# Designing a minibinder against an HNH domain-containing protein

How can a small helical protein grip a surface where greasy and polar groups lie side by side? This site on an HNH domain-containing protein is built largely from loops, and mixes aromatic rings, proline and valine with side chains that need hydrogen-bond partners when water is displaced. Every structure and outcome here is computed, and none comes from a binding measurement.

Target sequence: MSMFNEVRAVPKPTFKRRVKKQKDRGKITSKVLAEVWERDKGCCVLCKKSSKQVWTLEGHHIIFRSQGGTGEPWNVALACGPVTQSGTCHWKAHNTRAGRLAFIEYQQKTLLPFYQGGAS

Starting binder, 63 residues: MSKEQEKLYQKILQKYYYKAQEKGGFTEEEVKEVFDEIIKEHPEFKEVLEKNKDTLLNIFINH

This is the structural model for those sequences.
């Protein structure tokens, strides 16, 4: 197989995007949230509980927004919440090393390959 | 806290969490103001807020 391998970074999909402010890049739009809900099948990506089994499902920035994480779908995963309630997966993502690393591992092993493989 | 107090507490915190998301996060000073507002309206939550101060700072700042 010798398909010419054109390795290039796919640019962000907007010709107008000049936004440099972190809070704008970190915002999870309604379009992205809808995509994430469909992709994650309406379930927390870690515990796999659906919206019928938990009080709420929230979009979680895997790389924190305060640390440069974007609102792009490869940085967003559904997590059971509320984020302020101890023991939810979203709470664990902010307040435990194991929870934070579990979401980072999910991003690296599932989300990034998913969007790279789907970039056709 | 009773079950009803726990639900109210989380509902109040969720309101402020969504406000933080809309403006791109809170500074530490803004979180302090939020705590003061919550304690003013609900003095019964003072102890639980102080006990969870560090975890709530993580959540409101690093979302």
């Amino acid at each position: 197989m010798s398909m010419f391998n054109e390795v290039r970074a796919v640019p962000k999909p907007t010709f107008k995007r000049r936004v440099k402010k972190q809070k704008d890049r970190g915002k999870i739009t309604s379009k992205v949230l809808a995509e994430v809900w469909e992709r994650d099948k309406g379930c927390c990506v870690l515990c796999k509980k659906s919206s019928k089994q938990v009080w709420t499902l929230e979009g979680h920035h895997i790389i924190f927004r305060s640390q440069g994480g974007t609102g792009e779908p490869w940085n967003v995963a559904l997590a059971c919440g509320p984020v302020t309630q101890s023991g939810t997966c979203h709470w664990k993502a902010h307040n435990t090393r194991a929870g934070r690393l579990a979401f980072i591992e999910y991003q690296q092993k599932t989300l990034l390959p998913f969007y790279q493989g789907g970039a056709s | 806290m009773s079950k009803e107090q726990e639900k109210l507490y989380q509902k109040i915190l969720q309101k402020y969490y969504y406000k933080a998301q809309e403006k791109g996060g809170f500074t530490e000073e803004e979180v302090k103001e939020v705590f003061d507002e919550i304690i003013k309206e609900h003095p019964e939550f003072k102890e639980v807020l102080e006990k969870n101060k560090d975890t709530l700072l993580n959540i409101f700042i690093n979302h």

Each variant is compared with its parent, the best design so far. Residues belong to the binder unless marked as the target's.

## Glu22→Asp

Would you call the Glu22→Asp variant a stronger or weaker binder? Neither; it is predicted to be comparable, and the parent stays. In helix 1, Glu22 has no steady target contact and Asp only grazes target Lys23, so little changes at the interface.

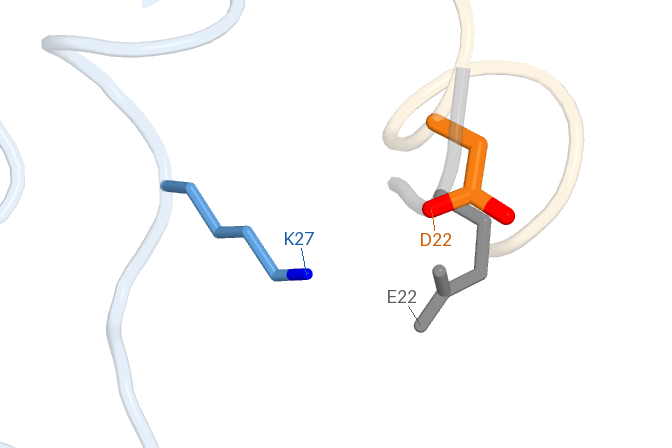
Glu22→Asp with target Lys27; the old side chain is gray, the new one orange and target residues blue. Throughout, dashed lines are the polar contacts of just the one model drawn; the text goes by what most predictions agree on, which may be fewer bonds.

## Gln14→Tyr/Gln21→Val/Asn62→Ile

Should you expect Gln14→Tyr/Gln21→Val/Asn62→Ile to boost binding? No, expect a steep decline. In the parent, Gln14 rests against target Trp55 and Pro82, Gln21 hydrogen-bonds with target Arg65, and Asn62 in helix 3 bonds with target Ser66 and His94. The variant cannot be placed reliably. Losing three amides may matter, but no edit can be singled out.

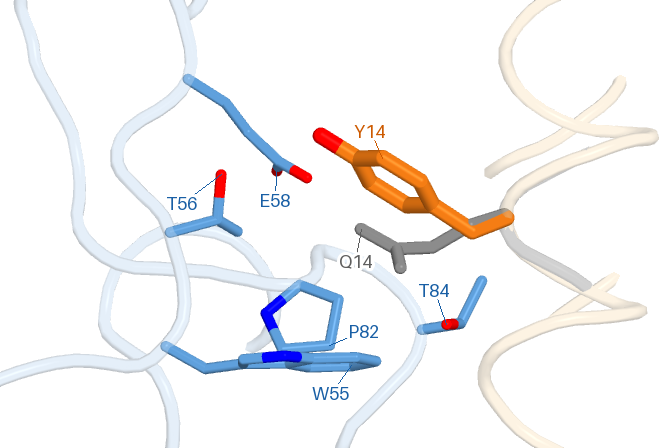
Gln14→Tyr, overlaid on the parent's pose, with target Trp55, Glu58, Pro82 and Thr84.

## Gln14→Tyr/Val31→Ala/Ile59→Tyr

Suppose someone swaps in Gln14→Tyr/Val31→Ala/Ile59→Tyr. Is that an upgrade? No, a large predicted downgrade, with no dependable pose. Val31 in helix 2 has no steady target contact, whereas Ile59 in helix 3 nestles against target Val83, Thr84 and His94. Either tyrosine could crowd the interface.

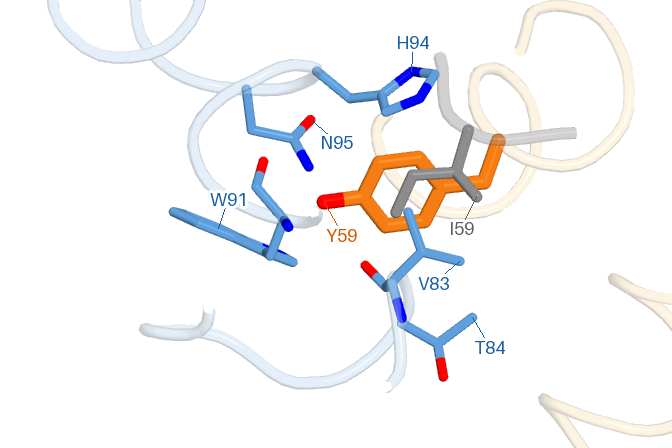
Ile59→Tyr, overlaid on the parent's pose, with target Val83, Thr84, Trp91 and His94.

## Thr55→Gly

What do you predict Thr55→Gly does to target engagement? Stronger engagement is expected, and this variant becomes the parent. Thr55 in helix 3 leans on target Asn95; glycine makes a backbone hydrogen bond to it instead, while Ile59 gains contact with target Trp91. Removing the branched side chain may let the helix settle more snugly.

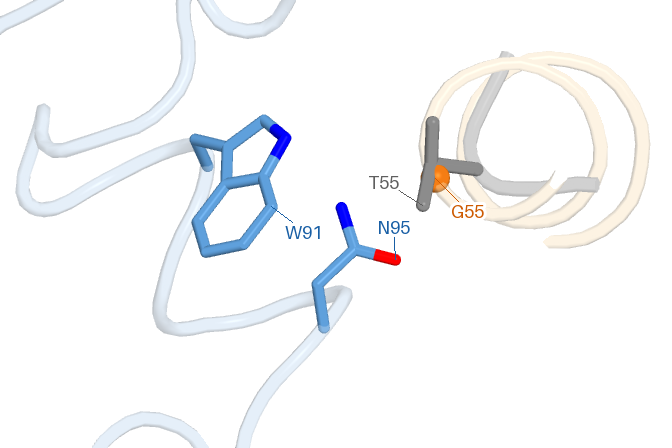
Thr55→Gly with target Trp91 and Asn95.

## Leu56→Phe

With Leu56→Phe, is the binder stronger or weaker? Much weaker, by prediction. Both side chains reach target Thr84 from helix 3, but the variant loses Gly55's bond to target Asn95 and Ile59's contacts with target Thr84 and Trp91. The bulkier ring plausibly props the helix away, keeping its own contact at its neighbours' expense.

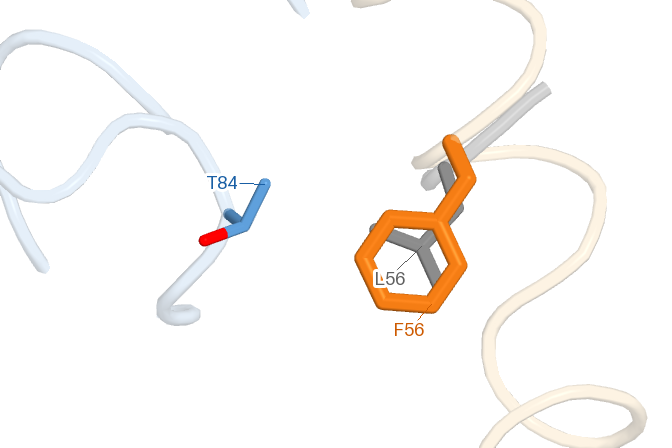
Leu56→Phe with target Thr84.

## Ile59→Asn

Should Ile59→Asn boost binding? No, expect a sharp decline. Ile59 fits among target Val83, Thr84, Trp91 and His94, while the asparagine variant finds no convincing placement. The two residues are similar in size, which suggests that a polar amide is poorly suited to burial here.

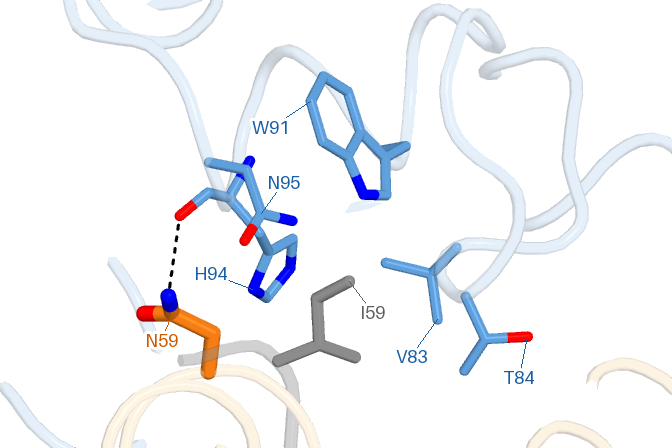
Ile59→Asn with target Val83, Thr84, Trp91 and His94.

## Glu6→Arg

Would swapping in Glu6→Arg be an upgrade? No, the prediction is more of a wash, and the edit is not kept. Glu6 in helix 1 only brushes target Gln85, and arginine finds no lasting partner. Ile59 loses contact with target Thr84, apparently at little cost.

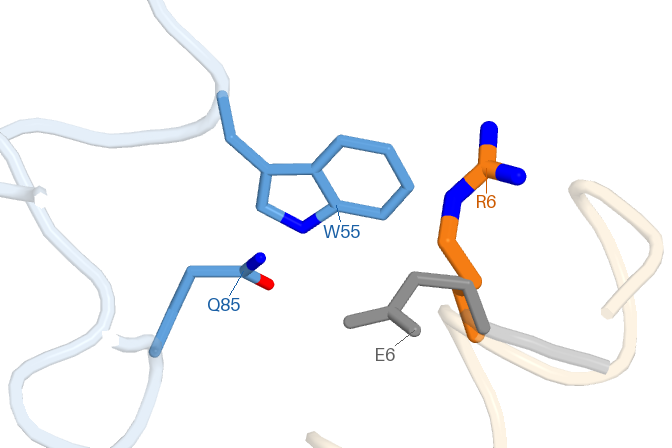
Glu6→Arg with target Trp55 and Gln85.

## Gln14→Arg/Tyr18→His/Ile59→Thr

What follows for engagement from Gln14→Arg/Tyr18→His/Ile59→Thr? It is predicted to be far weaker. Gln14's hydrogen bonds to target Glu58 and Thr84 give way to glancing contacts, and position 18 loses its faint touch on target Glu58. Thr59 keeps target Val83 and bonds to target Asn95, but gives up isoleucine's other packing. His63 also loses its packing against target Arg65. Any of these losses could contribute.

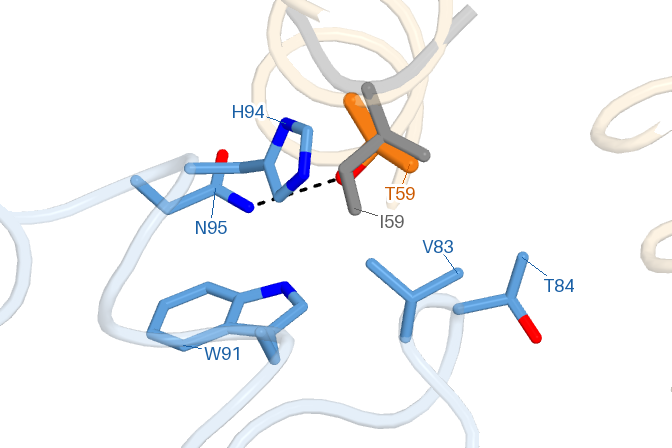
Ile59→Thr with target Val83, Trp91, His94 and Asn95.

## Ile59→His

Does Ile59→His make a stronger or weaker binder? A far weaker one is predicted. Isoleucine's fit against target Val83, Thr84, Trp91 and His94 is replaced by no trustworthy pose. A flat, polar ring seems a poor substitute for a branched hydrocarbon.

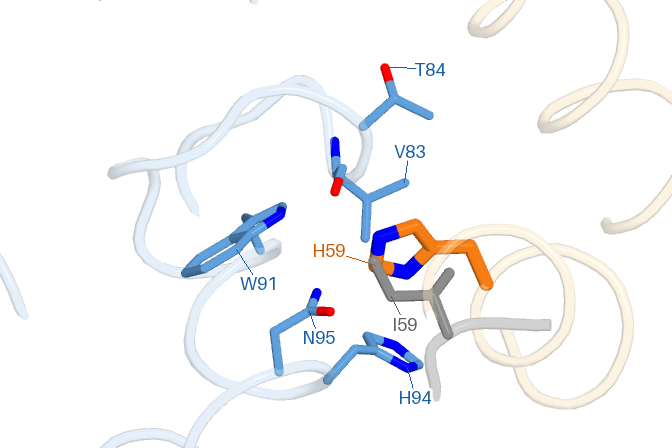
Ile59→His with target Val83, Thr84, Trp91 and His94.

## Glu37→Lys/His63→Val

Should you expect a boost from Glu37→Lys/His63→Val? Yes, a boost is predicted, and both edits carry forward. Position 37 in helix 2 has no steady target contact either way. The terminal His63 lies against target Arg65 and pairs with its backbone, whereas valine only skims that region. Meanwhile Gln21 gains a hydrogen bond to target Arg65, and Ile61 a backbone bond to target Ser66. This rearrangement may explain the gain, though neither edit is tested alone.

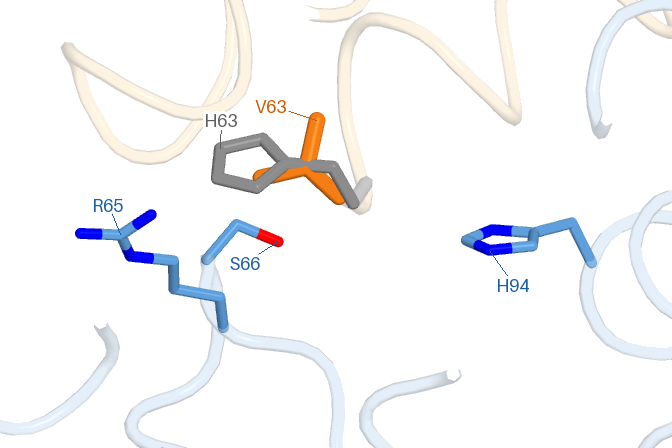
His63→Val with target Arg65, Ser66 and His94.

## Leu13→Gln/Gln14→Ile/Ile59→Tyr

Suppose the edits are Leu13→Gln/Gln14→Ile/Ile59→Tyr. Is binding upgraded? No, a severe downgrade is predicted, with no reliable placement. In the parent's helix 1, Leu13 presses on target Thr84 and Gln14 hydrogen-bonds to it. Reversing their polarity while enlarging residue 59 could disturb both contacting helices.

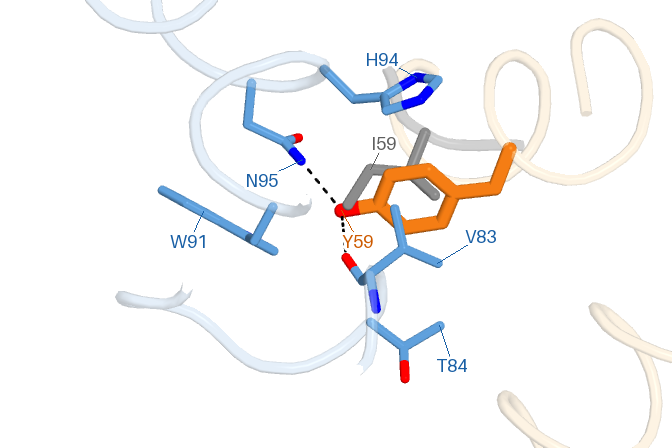
Ile59→Tyr with target Val83, Thr84, Trp91 and His94.

## Gln21→Glu/Asn58→Ser/Ile59→Tyr

How should Gln21→Glu/Asn58→Ser/Ile59→Tyr affect engagement? Expect it to weaken greatly. In the parent, Gln21 bonds to target Arg65 and Asn58 to target Asn95. Glutamate could in principle pair with that arginine, but the pose is too uncertain to tell. Tyr59 is again a suspect, and serine's shorter reach may also matter.

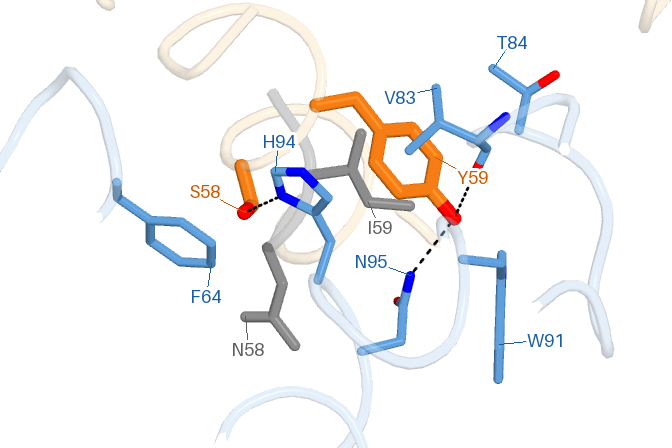
Ile59→Tyr and Asn58→Ser with target Phe64, Val83, Trp91, His94 and Asn95.

## Gln10→Met/Gly24→Leu

Would you call Gln10→Met/Gly24→Leu stronger or weaker? Neither; predicted binding is comparable, so the parent stands. Gln10 in helix 1 bonds to target Thr84 and touches target Gln85, while methionine lies on target Pro82. In the loop, Leu24 reaches target Gln22 and Arg65, where glycine only grazes target Ser66. New packing may offset the lost polar contact.

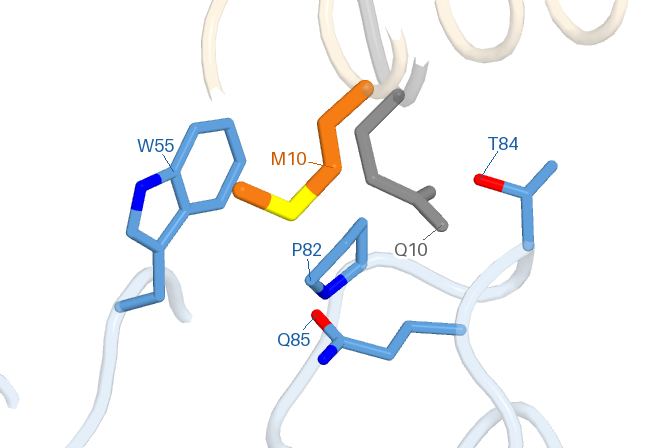
Gln10→Met with target Trp55, Pro82, Thr84 and Gln85.

## Tyr18→Glu/Ile59→Tyr/Val63→Pro

Is Tyr18→Glu/Ile59→Tyr/Val63→Pro likely to boost binding? No, expect a large decline, without a credible pose. Tyr18 has no steady contact in the parent and Val63 only light ones, so replacing the well-packed Ile59 is the likeliest cause, although it is not isolated.

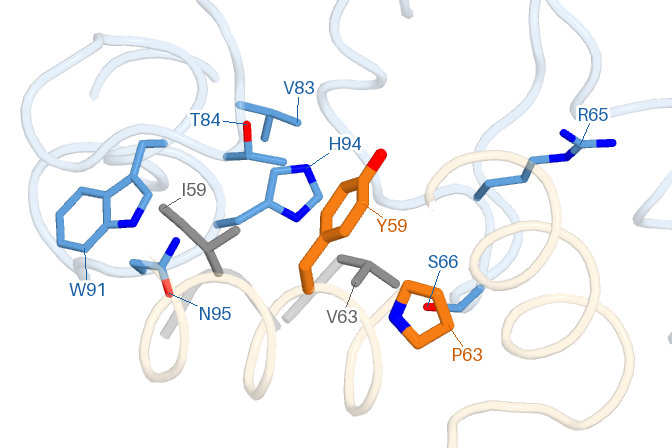
Ile59→Tyr and Val63→Pro with target Arg65, Ser66, Val83, Trp91 and His94.

## Leu8→Lys/Lys32→Glu/Leu57→Lys

Suppose someone introduces Leu8→Lys/Lys32→Glu/Leu57→Lys. Is that an upgrade? Yes, a predicted upgrade, and it becomes the parent. These positions, one per helix, make no steady target contact before or after. Elsewhere, Asn62 gains backbone-to-backbone bonds with target Arg65 and Ser66 but loses its bond to target His94. Ile61 lets go of target Ser66, and Ile59 of target Thr84. The effect appears indirect, and the contacts do not reveal its cause.

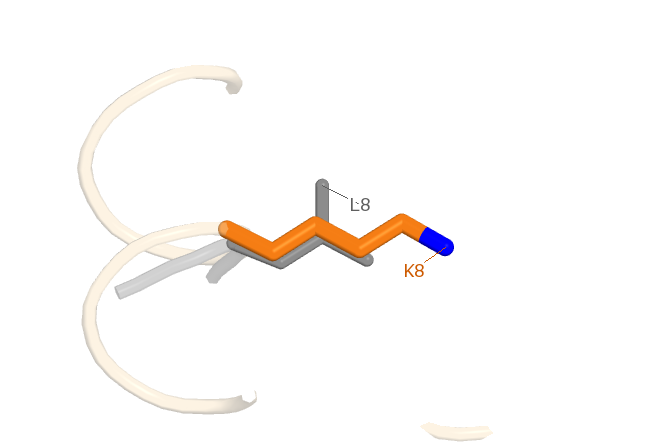
Leu8→Lys, with no target residue near enough to draw.

## Gln14→Arg/Gly55→Glu

What consequence do you predict for Gln14→Arg/Gly55→Glu? Engagement is expected to stay about level, and neither edit is kept. Arg14 retains contact with target Pro82 and trades a hydrogen bond to target Thr84 for a salt bridge with target Glu58. Glu55 preserves the backbone bond to target Asn95 while resting against it and target Trp91. That bond may therefore matter more at position 55 than small size does.

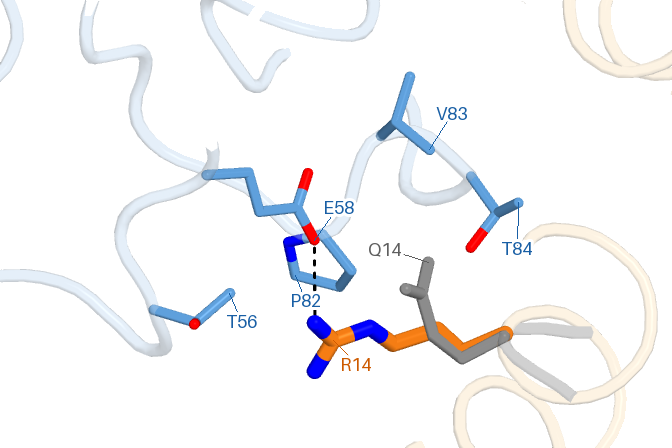
Gln14→Arg with target Glu58, Pro82 and Thr84.

## Asn52→His/Asn58→Gln

Does Asn52→His/Asn58→Gln give a stronger or weaker binder? Neither, by prediction, and the parent remains. Both edits lie in helix 3. Position 52 brushes target Ser86 either way, and Gln58 replaces a hydrogen bond to target Asn95 with faint contacts, suggesting that this bond is dispensable.

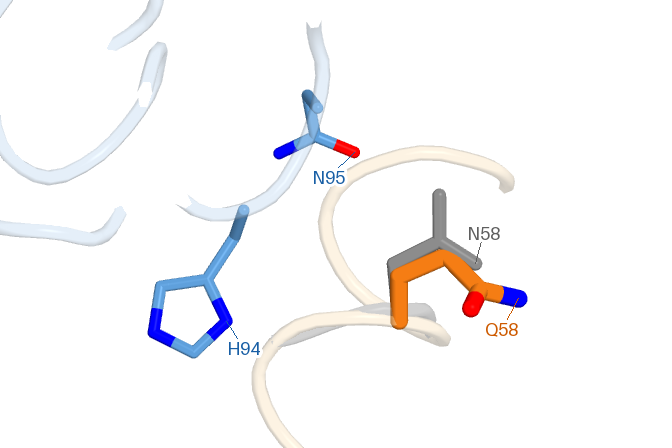
Asn58→Gln with target His94 and Asn95.

## Lys23→Arg/Ile59→Val/Asn62→His

Should you expect Lys23→Arg/Ile59→Val/Asn62→His to boost binding? No, expect little change; the parent is retained. Position 23 in helix 1 loses only a marginal contact. Val59 gives up target Trp91 but still covers target Val83 and His94, and His62 preserves asparagine's contacts with target Phe64, Arg65 and Ser66. Both replacements seem to conserve the necessary chemistry.

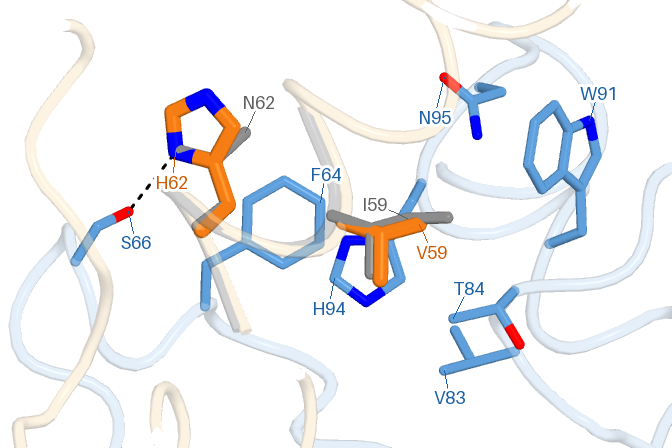
Asn62→His and Ile59→Val with target Phe64, Ser66, Val83, Trp91 and His94.

## What this target wants from a binder

The best design carries Leu8→Lys/Lys32→Glu/Glu37→Lys/Thr55→Gly/Leu57→Lys/His63→Val. It has a confidently modelled interface and is predicted to bind far better than the start.

Final sequence: MSKEQEKKYQKILQKYYYKAQEKGGFTEEEVEEVFDKIIKEHPEFKEVLEKNKDGLKNIFINV

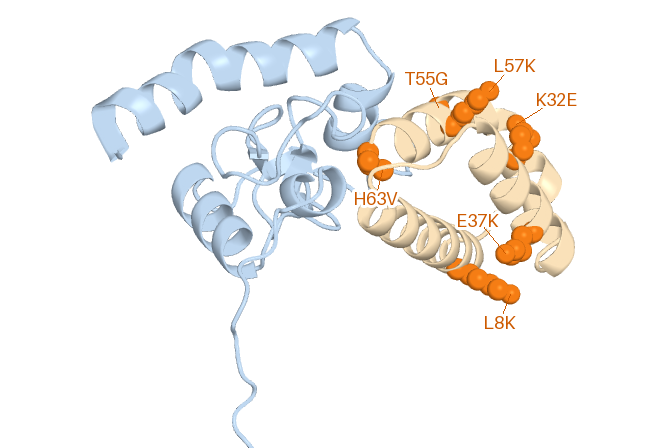
The final complex, with the target pale blue, the binder pale orange and side chains that differ from the start as orange spheres.

The predictions favor a compact, branched hydrocarbon at position 59, against target Val83, Trp91 and His94: isoleucine, with valine apparently tolerated. Nearby, they favor leucine at 56, a residue at 55 that permits the backbone bond to target Asn95, and asparagine or histidine at 62 to pair with target Arg65 and Ser66.

In helix 1, Leu13 and Tyr17 supply nonpolar surface for target Thr84 and Val83. Gln10 and Gln14 hydrogen-bond to target Thr84, Gln21 bonds to target Arg65, and Glu22 forms a salt bridge with target Lys27. Methionine at 10 and arginine at 14 can also be accommodated in some combinations.

The predictions argue against polar residues at 59 and phenylalanine at 56. Tyrosine at 59 is also best avoided: every variant carrying it fares far worse, though always alongside other edits.